A Minibinder Against the Phosphohistidine Phosphatase SixA

Our starting design was a minibinder of 63 residues that laid a long loop, a strand and a helix mainly against the C-terminal part of its target, the phosphohistidine phosphatase SixA from Actinomycetota. Every complex here was modelled, and every binding outcome was predicted from those models rather than measured.

The target sequence: MVKNLILIRHGKAEPGSLDQLDEERRLTHQGLDALRAPTGFARGVSLMDDSEREHAQVWVSPAVRTHQTAQALLHVIGERPLVDKGCLWEQDSVAFLDELEQSDAQTVIAVGHIPFMNDMVELLSGACIGFKPGAMAKLSLSDPLQPGCADLSWFVQGPKA

The starting design: MEYYILDLNKKTIKAEDDDTPIELSDELLKDGGFISTSDDPDEPSDKISLPKRQAEKLLEKKK

A model of the two together, with the target as the first chain:
Amino acid sequence: MVKNLILIRHGKAEPGSLDQLDEERRLTHQGLDALRAPTGFARGVSLMDDSEREHAQVWVSPAVRTHQTAQALLHVIGERPLVDKGCLWEQDSVAFLDELEQSDAQTVIAVGHIPFMNDMVELLSGACIGFKPGAMAKLSLSDPLQPGCADLSWFVQGPKA
Amino acid sequence: MEYYILDLNKKTIKAEDDDTPIELSDELLKDGGFISTSDDPDEPSDKISLPKRQAEKLLEKKK
């Protein structure tokens, strides 16, 4: 049962255009650089304990920008498989919670989008936060998983891009 | 439920219906796991609404 949930909003992305599918939008150069800077993912990762860093599964929305974001994270926490989760792309809270309940992982890092990330923190913990691009939040989940019962253990606002 | 407003830019916390914020040190915020990207104290996106139980956990670390 997942005990540690880390939620990440993808980094700053290029604006959309009529000639590009939304899932193909890339991070801006500035957005990617911001994640890699000392004020980027290194800050939030320093708040993870060693077990979380070593054993976390990384769930990713199946979009280019979220995958680029996850790859920047892997440079800090170490290489591992990225697991595509359609519920992150669809922003489907019911499906996401079901995936958490079915998982054998103790720690999950989920890379996705707003408003889902804001809504999930509020649903699980009651805290109201706003994710900027690249923001990270850790929830310590209840057992059994119940709305309002998680703790927001830490929050690192996204870096300036 | 009773809520507290954590202002990461002003480095204060107060009950939602209270006009008297408590100042927090940079050290307490960092040790509590709350890190902002902004130096601007008026940055509105860095205000966080916390349930009372979580606000009390943060304030316990002040000891």

In the binder's loop, Gly33 and Ile35 made backbone hydrogen bonds with target Phe155, and Ile35 also paired with target Gln157. Binder Phe34 and Ile48 both rested against that same Phe155. Along the binder's third strand, Ser49 paired with the backbone of target Cys128, and Pro51 lay on target Gly126 and Ala127. Salt bridges joined binder Glu43 to target Lys132, and Arg53 and Lys57, in the binder's second helix, to target Asp151.

Each mutant was made from the best design so far, which I'll call the parent sequence, and was compared with it.

The predicted affinity conferred by aspartate 46 to histidine trailed that of the parent sequence. In the binder's loop, Asp46 had hydrogen bonded to target Gln157. The histidine leaned on that glutamine and bonded to target Lys132 instead, while binder Phe34 picked up target Leu152. Perhaps a carboxylate suited this spot near a lysine better than a largely neutral ring.

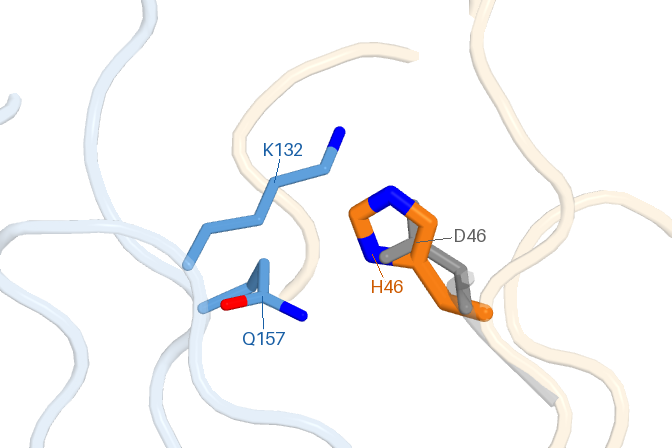
Binder aspartate 46 to histidine, with the old side chain in gray, the new one in orange, and target Lys132 and Gln157 in blue. Throughout, dashed lines are the polar contacts of just the one model drawn; the text counts only contacts that most of the models share.

Binding was evaluated for isoleucine 48 to tryptophan with glutamine 54 to methionine, which hurt predicted binding badly. The mutant could not be placed reliably on the target, leaving only the old contacts to reason from. Ile48 had fitted against target Ile129 and Phe155, where tryptophan may have been too bulky. Gln54 had hydrogen bonded to the backbone of target Ser125 and Leu152, a job methionine cannot take over. Either mutation could have been responsible.

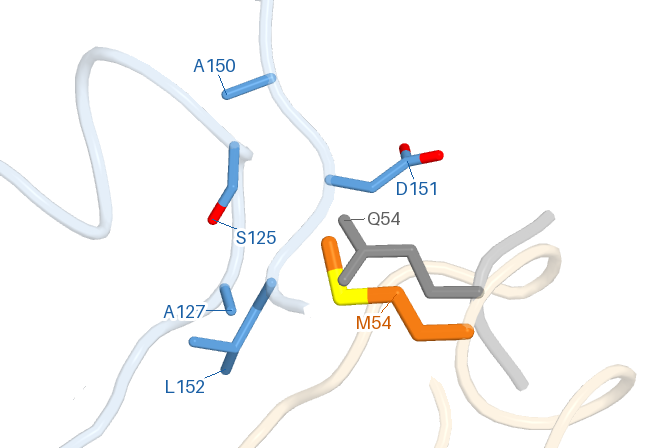
Binder glutamine 54 to methionine, among target Ser125, Ala127, Ala150, Asp151 and Leu152.

When serine 49 to lysine was assessed, the binder was predicted to outperform the parent sequence. Both residues lay against target Cys128 and paired with its backbone, as one might expect of a strand interaction that needs no particular side chain. The contacts did not explain the gain, but Lys49 was carried forward.

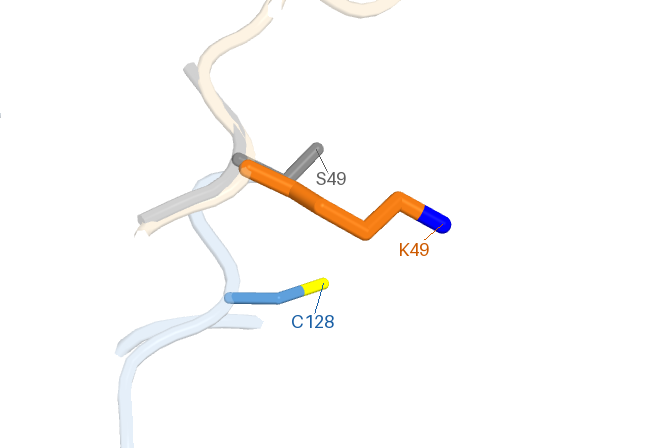
Binder serine 49 to lysine, beside target Cys128.

The computed affinity conferred by isoleucine 35 to leucine with threonine 37 to aspartate exceeded that of the parent sequence. Leu35 preserved the backbone pairing and the packing against target Arg43 and Val156. Thr37 had sat on target Gly158 and Pro159, bonding to the glycine's backbone, whereas Asp37 hydrogen bonded to target Thr39 and lay against Lys160. Elsewhere, binder Phe34 gained target Trp154, and binder Arg53 lost hydrogen bonds to the target backbone. An acid beside a lysine was a plausible benefit, though neither mutation was tested alone. Both were kept.

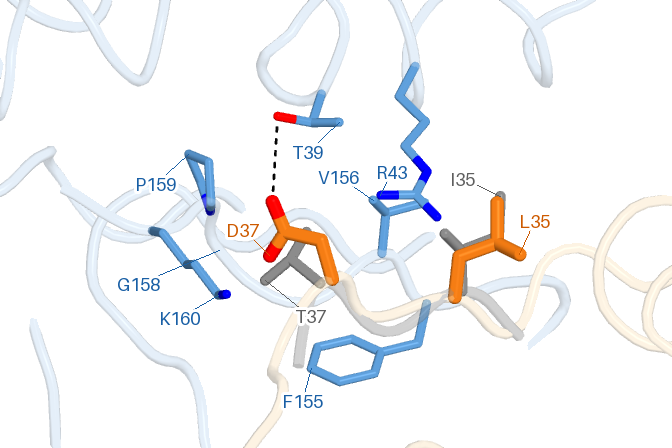
Binder isoleucine 35 to leucine and threonine 37 to aspartate, with target residues including Thr39, Arg43, Val156 and Lys160.

Binding was next evaluated for serine 36 to threonine, which helped in the prediction. Ser36 had rested on target Gln157, while the threonine only grazed that residue and target Arg43. Its neighbour Asp37, however, gained contact with target Pro159 and a hydrogen bond to the backbone of Lys160, even as binder Asp46 lost its bond to Gln157. The branched side chain may have helped by shaping the loop. Thr36 joined the parent sequence.

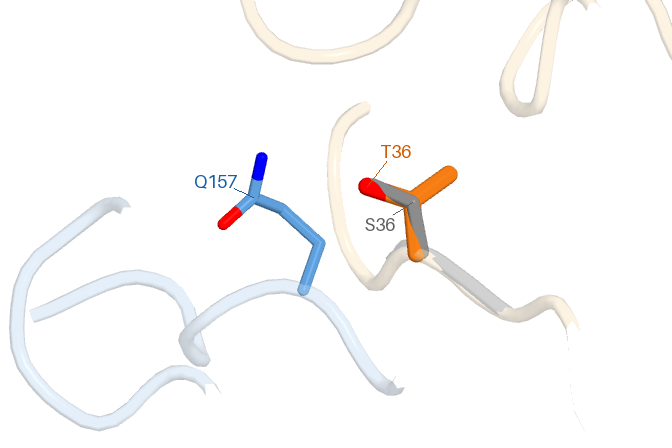
Binder serine 36 to threonine, beside target Gln157.

With lysine 11 to arginine, the binder was predicted to underperform the parent sequence. This position in the second strand made no lasting contact with the target in either form. Binder Phe34 did lose its contact with target Ser153, but the link to the mutation was unclear. Lys11 stayed.

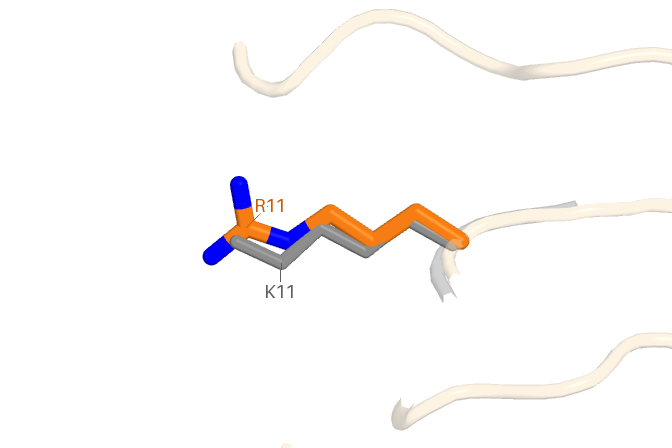
Binder lysine 11 to arginine, with no target residue near enough to draw.

The modelled affinity conferred by glycine 32 to valine with glutamate 43 to aspartate surpassed that of the parent sequence. Val32, in the first helix, only brushed target Ser153 and Trp154, as the glycine had. In the loop, Glu43 had by now merely been resting against target Lys132, and the shorter aspartate restored the salt bridge. That charge pair could explain the gain, as could a less flexible backbone at the valine. The two mutations went forward together.

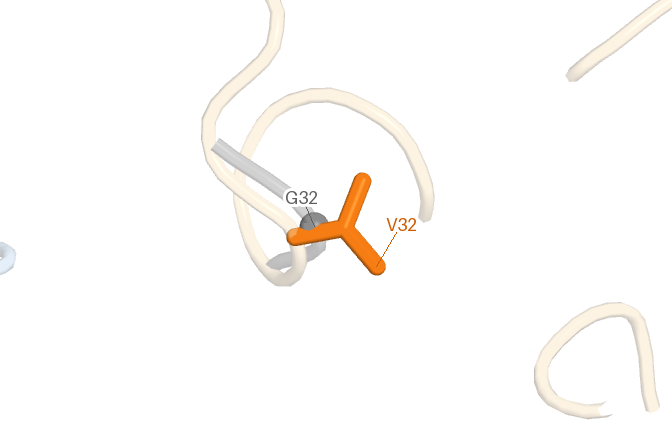
Binder glycine 32 to valine, with no target residue close enough to show.

Binding was evaluated for isoleucine 48 to valine, which was predicted neither to help nor to hurt. Although smaller by a carbon, valine still reached target Ile129 and Phe155 from the third strand. This hydrophobic patch apparently accepted either branched side chain, and the parent sequence kept Ile48.

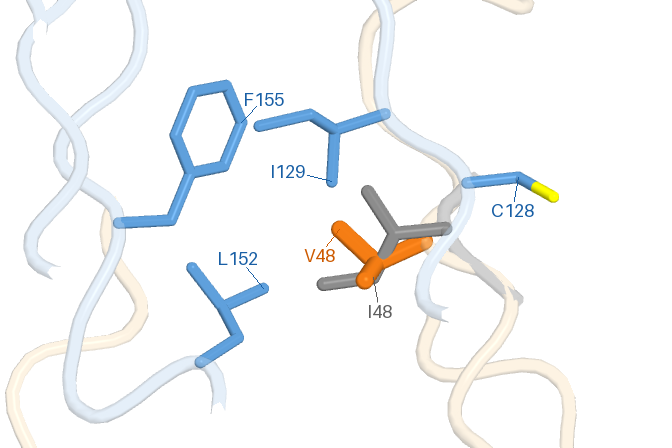
Binder isoleucine 48 to valine, with target Cys128, Ile129, Leu152 and Phe155.

When lysine 47 to arginine was assessed, the modelled binder performed like the parent sequence. Either residue, sitting in the third strand, made only glancing contact with target Cys128, so exchanging one positive group for another probably had little to act on. The mutation was set aside.

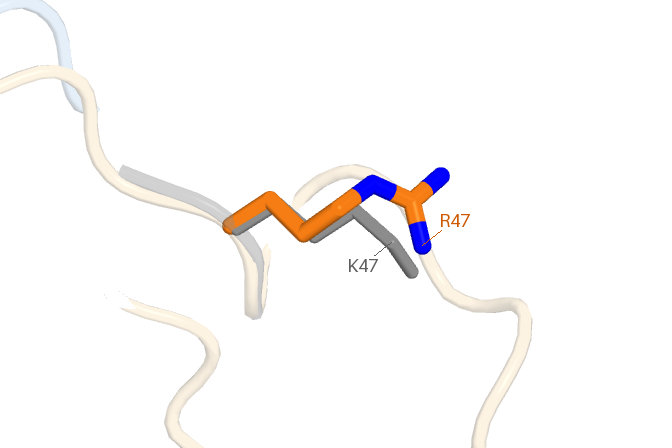
Binder lysine 47 to arginine, with no target residue within drawing range.

The predicted affinity conferred by leucine 35 to alanine with lysine 57 to histidine fell below that of the parent sequence. Ala35 retained the backbone bonds to target Phe155 and Gln157 and still touched target Arg43, though alanine offers much less hydrophobic surface. In the second helix, His57 lost the lysine's salt bridge to target Asp151. This mutant alone could not separate the cost of thinner packing from that of the missing charge.

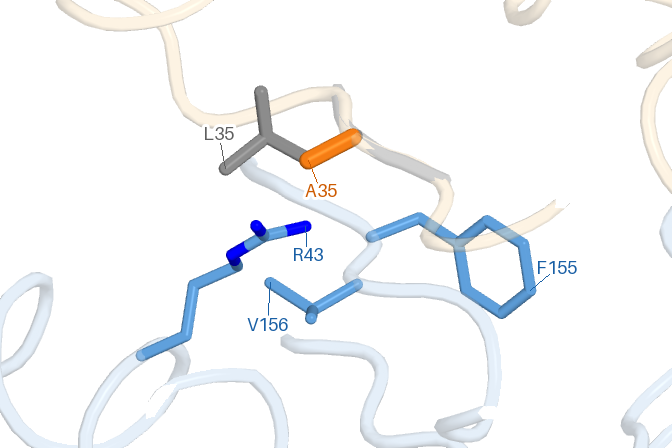
Binder leucine 35 to alanine, with target Arg43, Phe155 and Val156.

Binding was computed for tyrosine 3 to phenylalanine, which neither helped nor hurt. With or without its hydroxyl, this ring in the first strand just skimmed target Gly126. The hydroxyl seemed dispensable, but removing it brought no advantage, and Tyr3 remained.

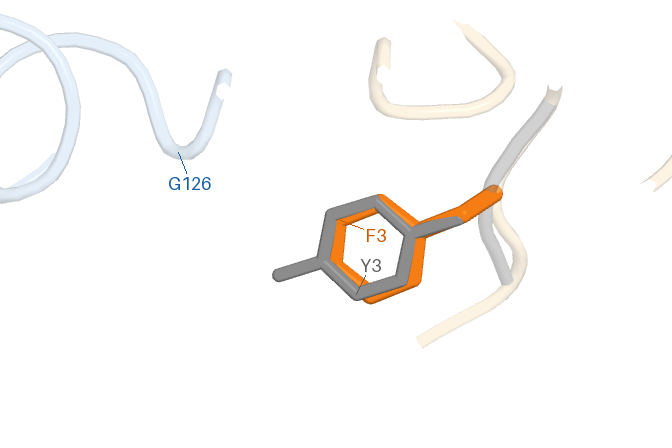
Binder tyrosine 3 to phenylalanine, near target Gly126.

With alanine 15 to proline and aspartate 26 to glutamate, the binder was expected to perform like the parent sequence. These positions, in the second strand and first helix, had no consistent contact with the target before or after. Proline often disturbs a strand, yet the pair showed no net cost. Neither mutation was adopted.

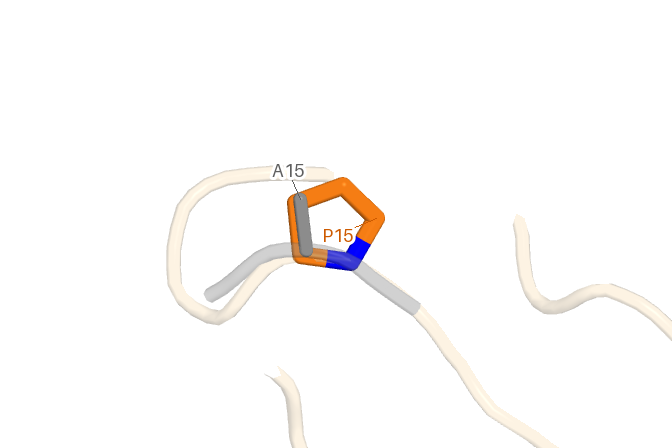
Binder alanine 15 to proline, too far from the target for any of its residues to appear.

The computed affinity conferred by phenylalanine 34 to leucine trailed that of the parent sequence. From the binder's loop, Phe34 had spread across target Leu152, Ser153, Trp154 and Phe155, whereas leucine scarcely reached Phe155. Binder Leu35 gained contact with target Val156, evidently without making up the difference. The likely lesson was that this stretch of target strand needed the breadth of an aromatic ring as well as its hydrophobicity.

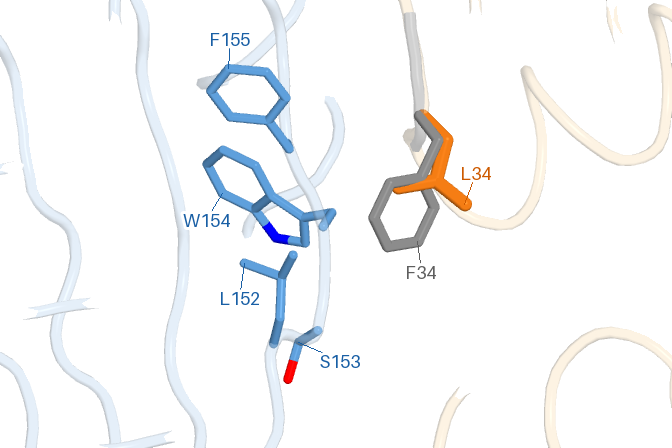
Binder phenylalanine 34 to leucine, with target Leu152, Ser153, Trp154 and Phe155.

Binding was evaluated for tyrosine 3 to phenylalanine with lysine 30 to glutamate, which left the prediction about where it was. Phe3 again skimmed target Gly126. In the first helix, Lys30 had hardly met target Leu47, while Glu30 formed a salt bridge with target Arg43, which also gained a hydrogen bond from the backbone of binder Thr36. Charged groups must shed water to pair, which may be why the new bridge brought nothing. The parent sequence stood.

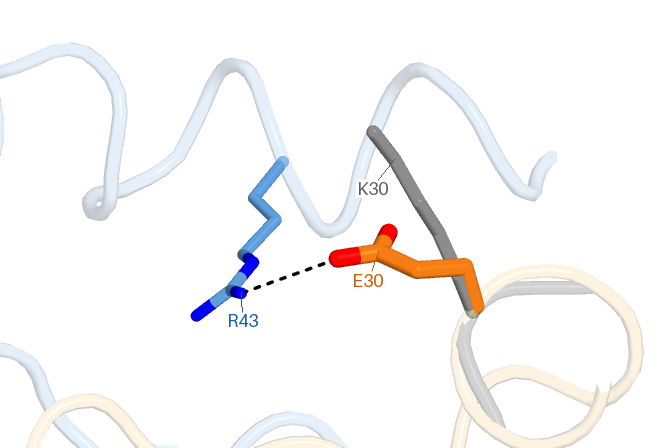
Binder lysine 30 to glutamate, with target Arg43.

When arginine 53 to asparagine and lysine 57 to isoleucine were assessed, the binder was predicted to match the parent sequence. Both original helix residues had formed salt bridges with target Asp151, but Asn53 only grazed it and Ile57 had no stable contact. Those bridges therefore seemed to contribute little, which pointed toward Ala35 as the likelier problem in the earlier mutant carrying His57. Neither mutation was kept.

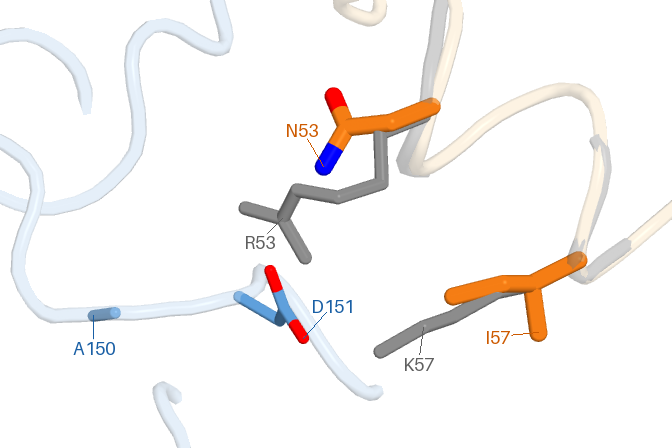
Binder arginine 53 to asparagine and lysine 57 to isoleucine, with target Ala150 and Asp151.

The predicted affinity conferred by serine 45 to asparagine with proline 51 to methionine fell far short of that of the parent sequence. No trustworthy arrangement of the complex emerged. In the loop, Ser45 had lain against target Lys132 and made a backbone hydrogen bond to target Gln157. Pro51 had set its compact, rigid ring on target Gly126 and Ala127. A larger residue might have crowded either site, or losing proline might have loosened the strand just before the helix.

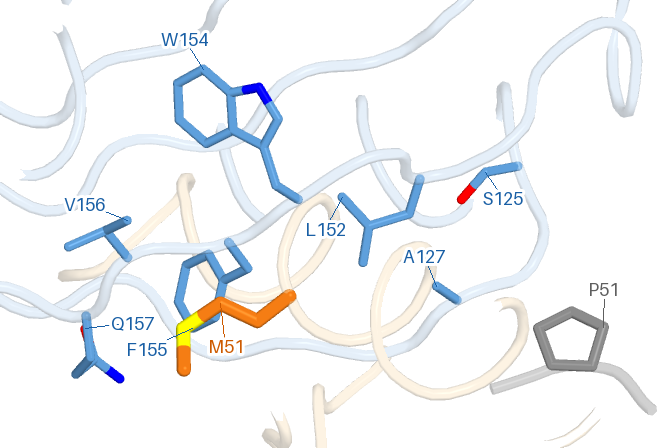
Binder proline 51 to methionine, laid onto the parent's pose, with target residues including Ser125, Ala127, Leu152 and Phe155.

Binding was modelled for leucine 35 to valine with glutamine 54 to glutamate, which neither helped nor hurt. Val35 kept the backbone pairing and the contact with target Arg43, and added Val156. Glu54 still bonded to the backbone of target Leu152, but lost Ser125 and brought a negative charge close to target Asp151. Binder Arg53 took up a bond to the Ser125 backbone. Gains and losses may have cancelled, and the parent sequence was unchanged.

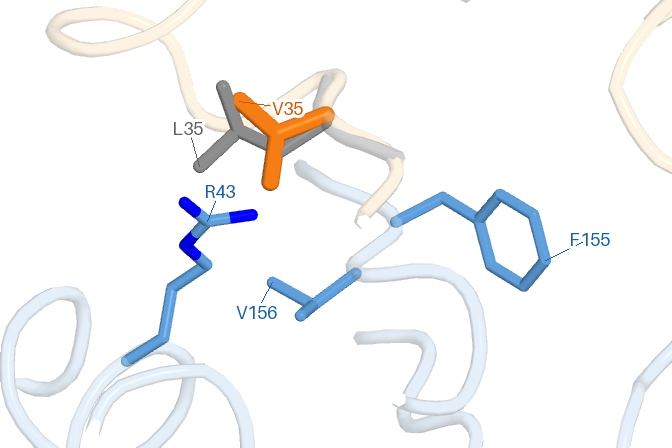
Binder leucine 35 to valine, with target Arg43, Phe155 and Val156.

With lysine 63 to glutamine, the binder performed like the parent sequence in the prediction. Neither residue engaged the target steadily from the binder's C terminus, so the charge there probably mattered little. Lys63 was retained.

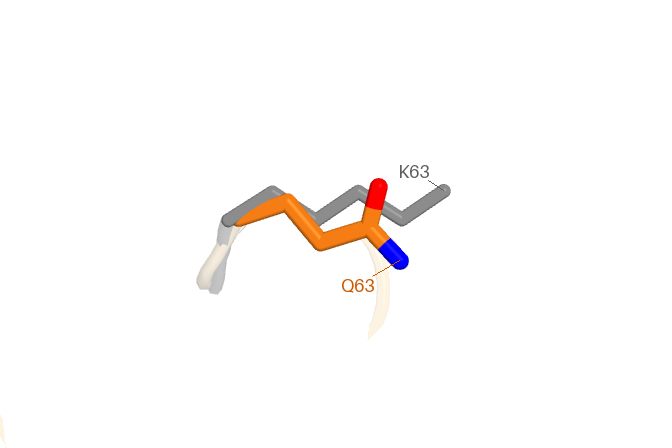
Binder lysine 63 to glutamine, with no target residue near enough to show.

The expected affinity conferred by lysine 14 to arginine roughly equalled that of the parent sequence. The mutation preserved the charge at a position in the second strand that had no persistent target contact either way, and it was not taken up.

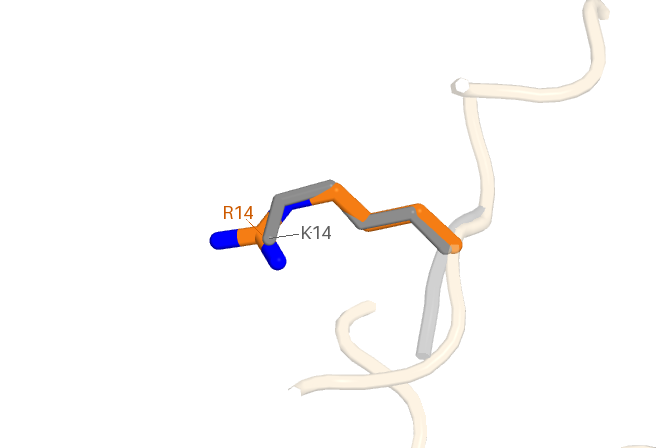
Binder lysine 14 to arginine, with no target residue close enough to draw.

The best design overall thus carried Val32, Leu35, Thr36, Asp37, Asp43 and Lys49. It was predicted to bind far better than the starting design, and its interface was modelled with confidence.

Its sequence: MEYYILDLNKKTIKAEDDDTPIELSDELLKDVGFLTDSDDPDDPSDKIKLPKRQAEKLLEKKK

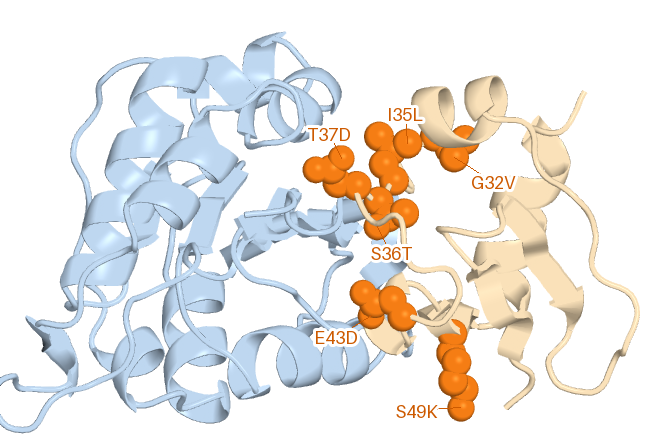
The whole final complex, with the target in pale blue, the binder in pale orange, and side chains that differ from the start as orange spheres.

So what did this target want from a binder? The predictions favored backbone pairing along two stretches, with binder Gly33 and Leu35 against target Phe155 and Gln157, and binder position 49, where lysine beat serine, against target Cys128. Around target Phe155 they favored hydrophobic side chains on the binder: an aromatic ring at 34, isoleucine or valine at 48, and probably something larger than alanine at 35, with Leu8 also touching that ring. In the binder's loop they preferred threonine at 36 and aspartate over histidine at 46. The best design also set binder Asp37 and Asp39 by target Lys160, and binder Asp43 by target Lys132, although none of those acids, nor Val32, was tested alone.

The predictions argued against shrinking binder Phe34 to leucine and, for unclear reasons, against arginine at 11. The largest losses came with tryptophan at 48 plus methionine at 54, and asparagine at 45 plus methionine at 51, so the cautious choice was to keep a small Ser45, a modest side chain at 48, Pro51, and a hydrogen-bonding residue at 54. Salt bridges to target Asp151 or Arg43 appeared to count for little beside the backbone pairing and close packing around target Phe155.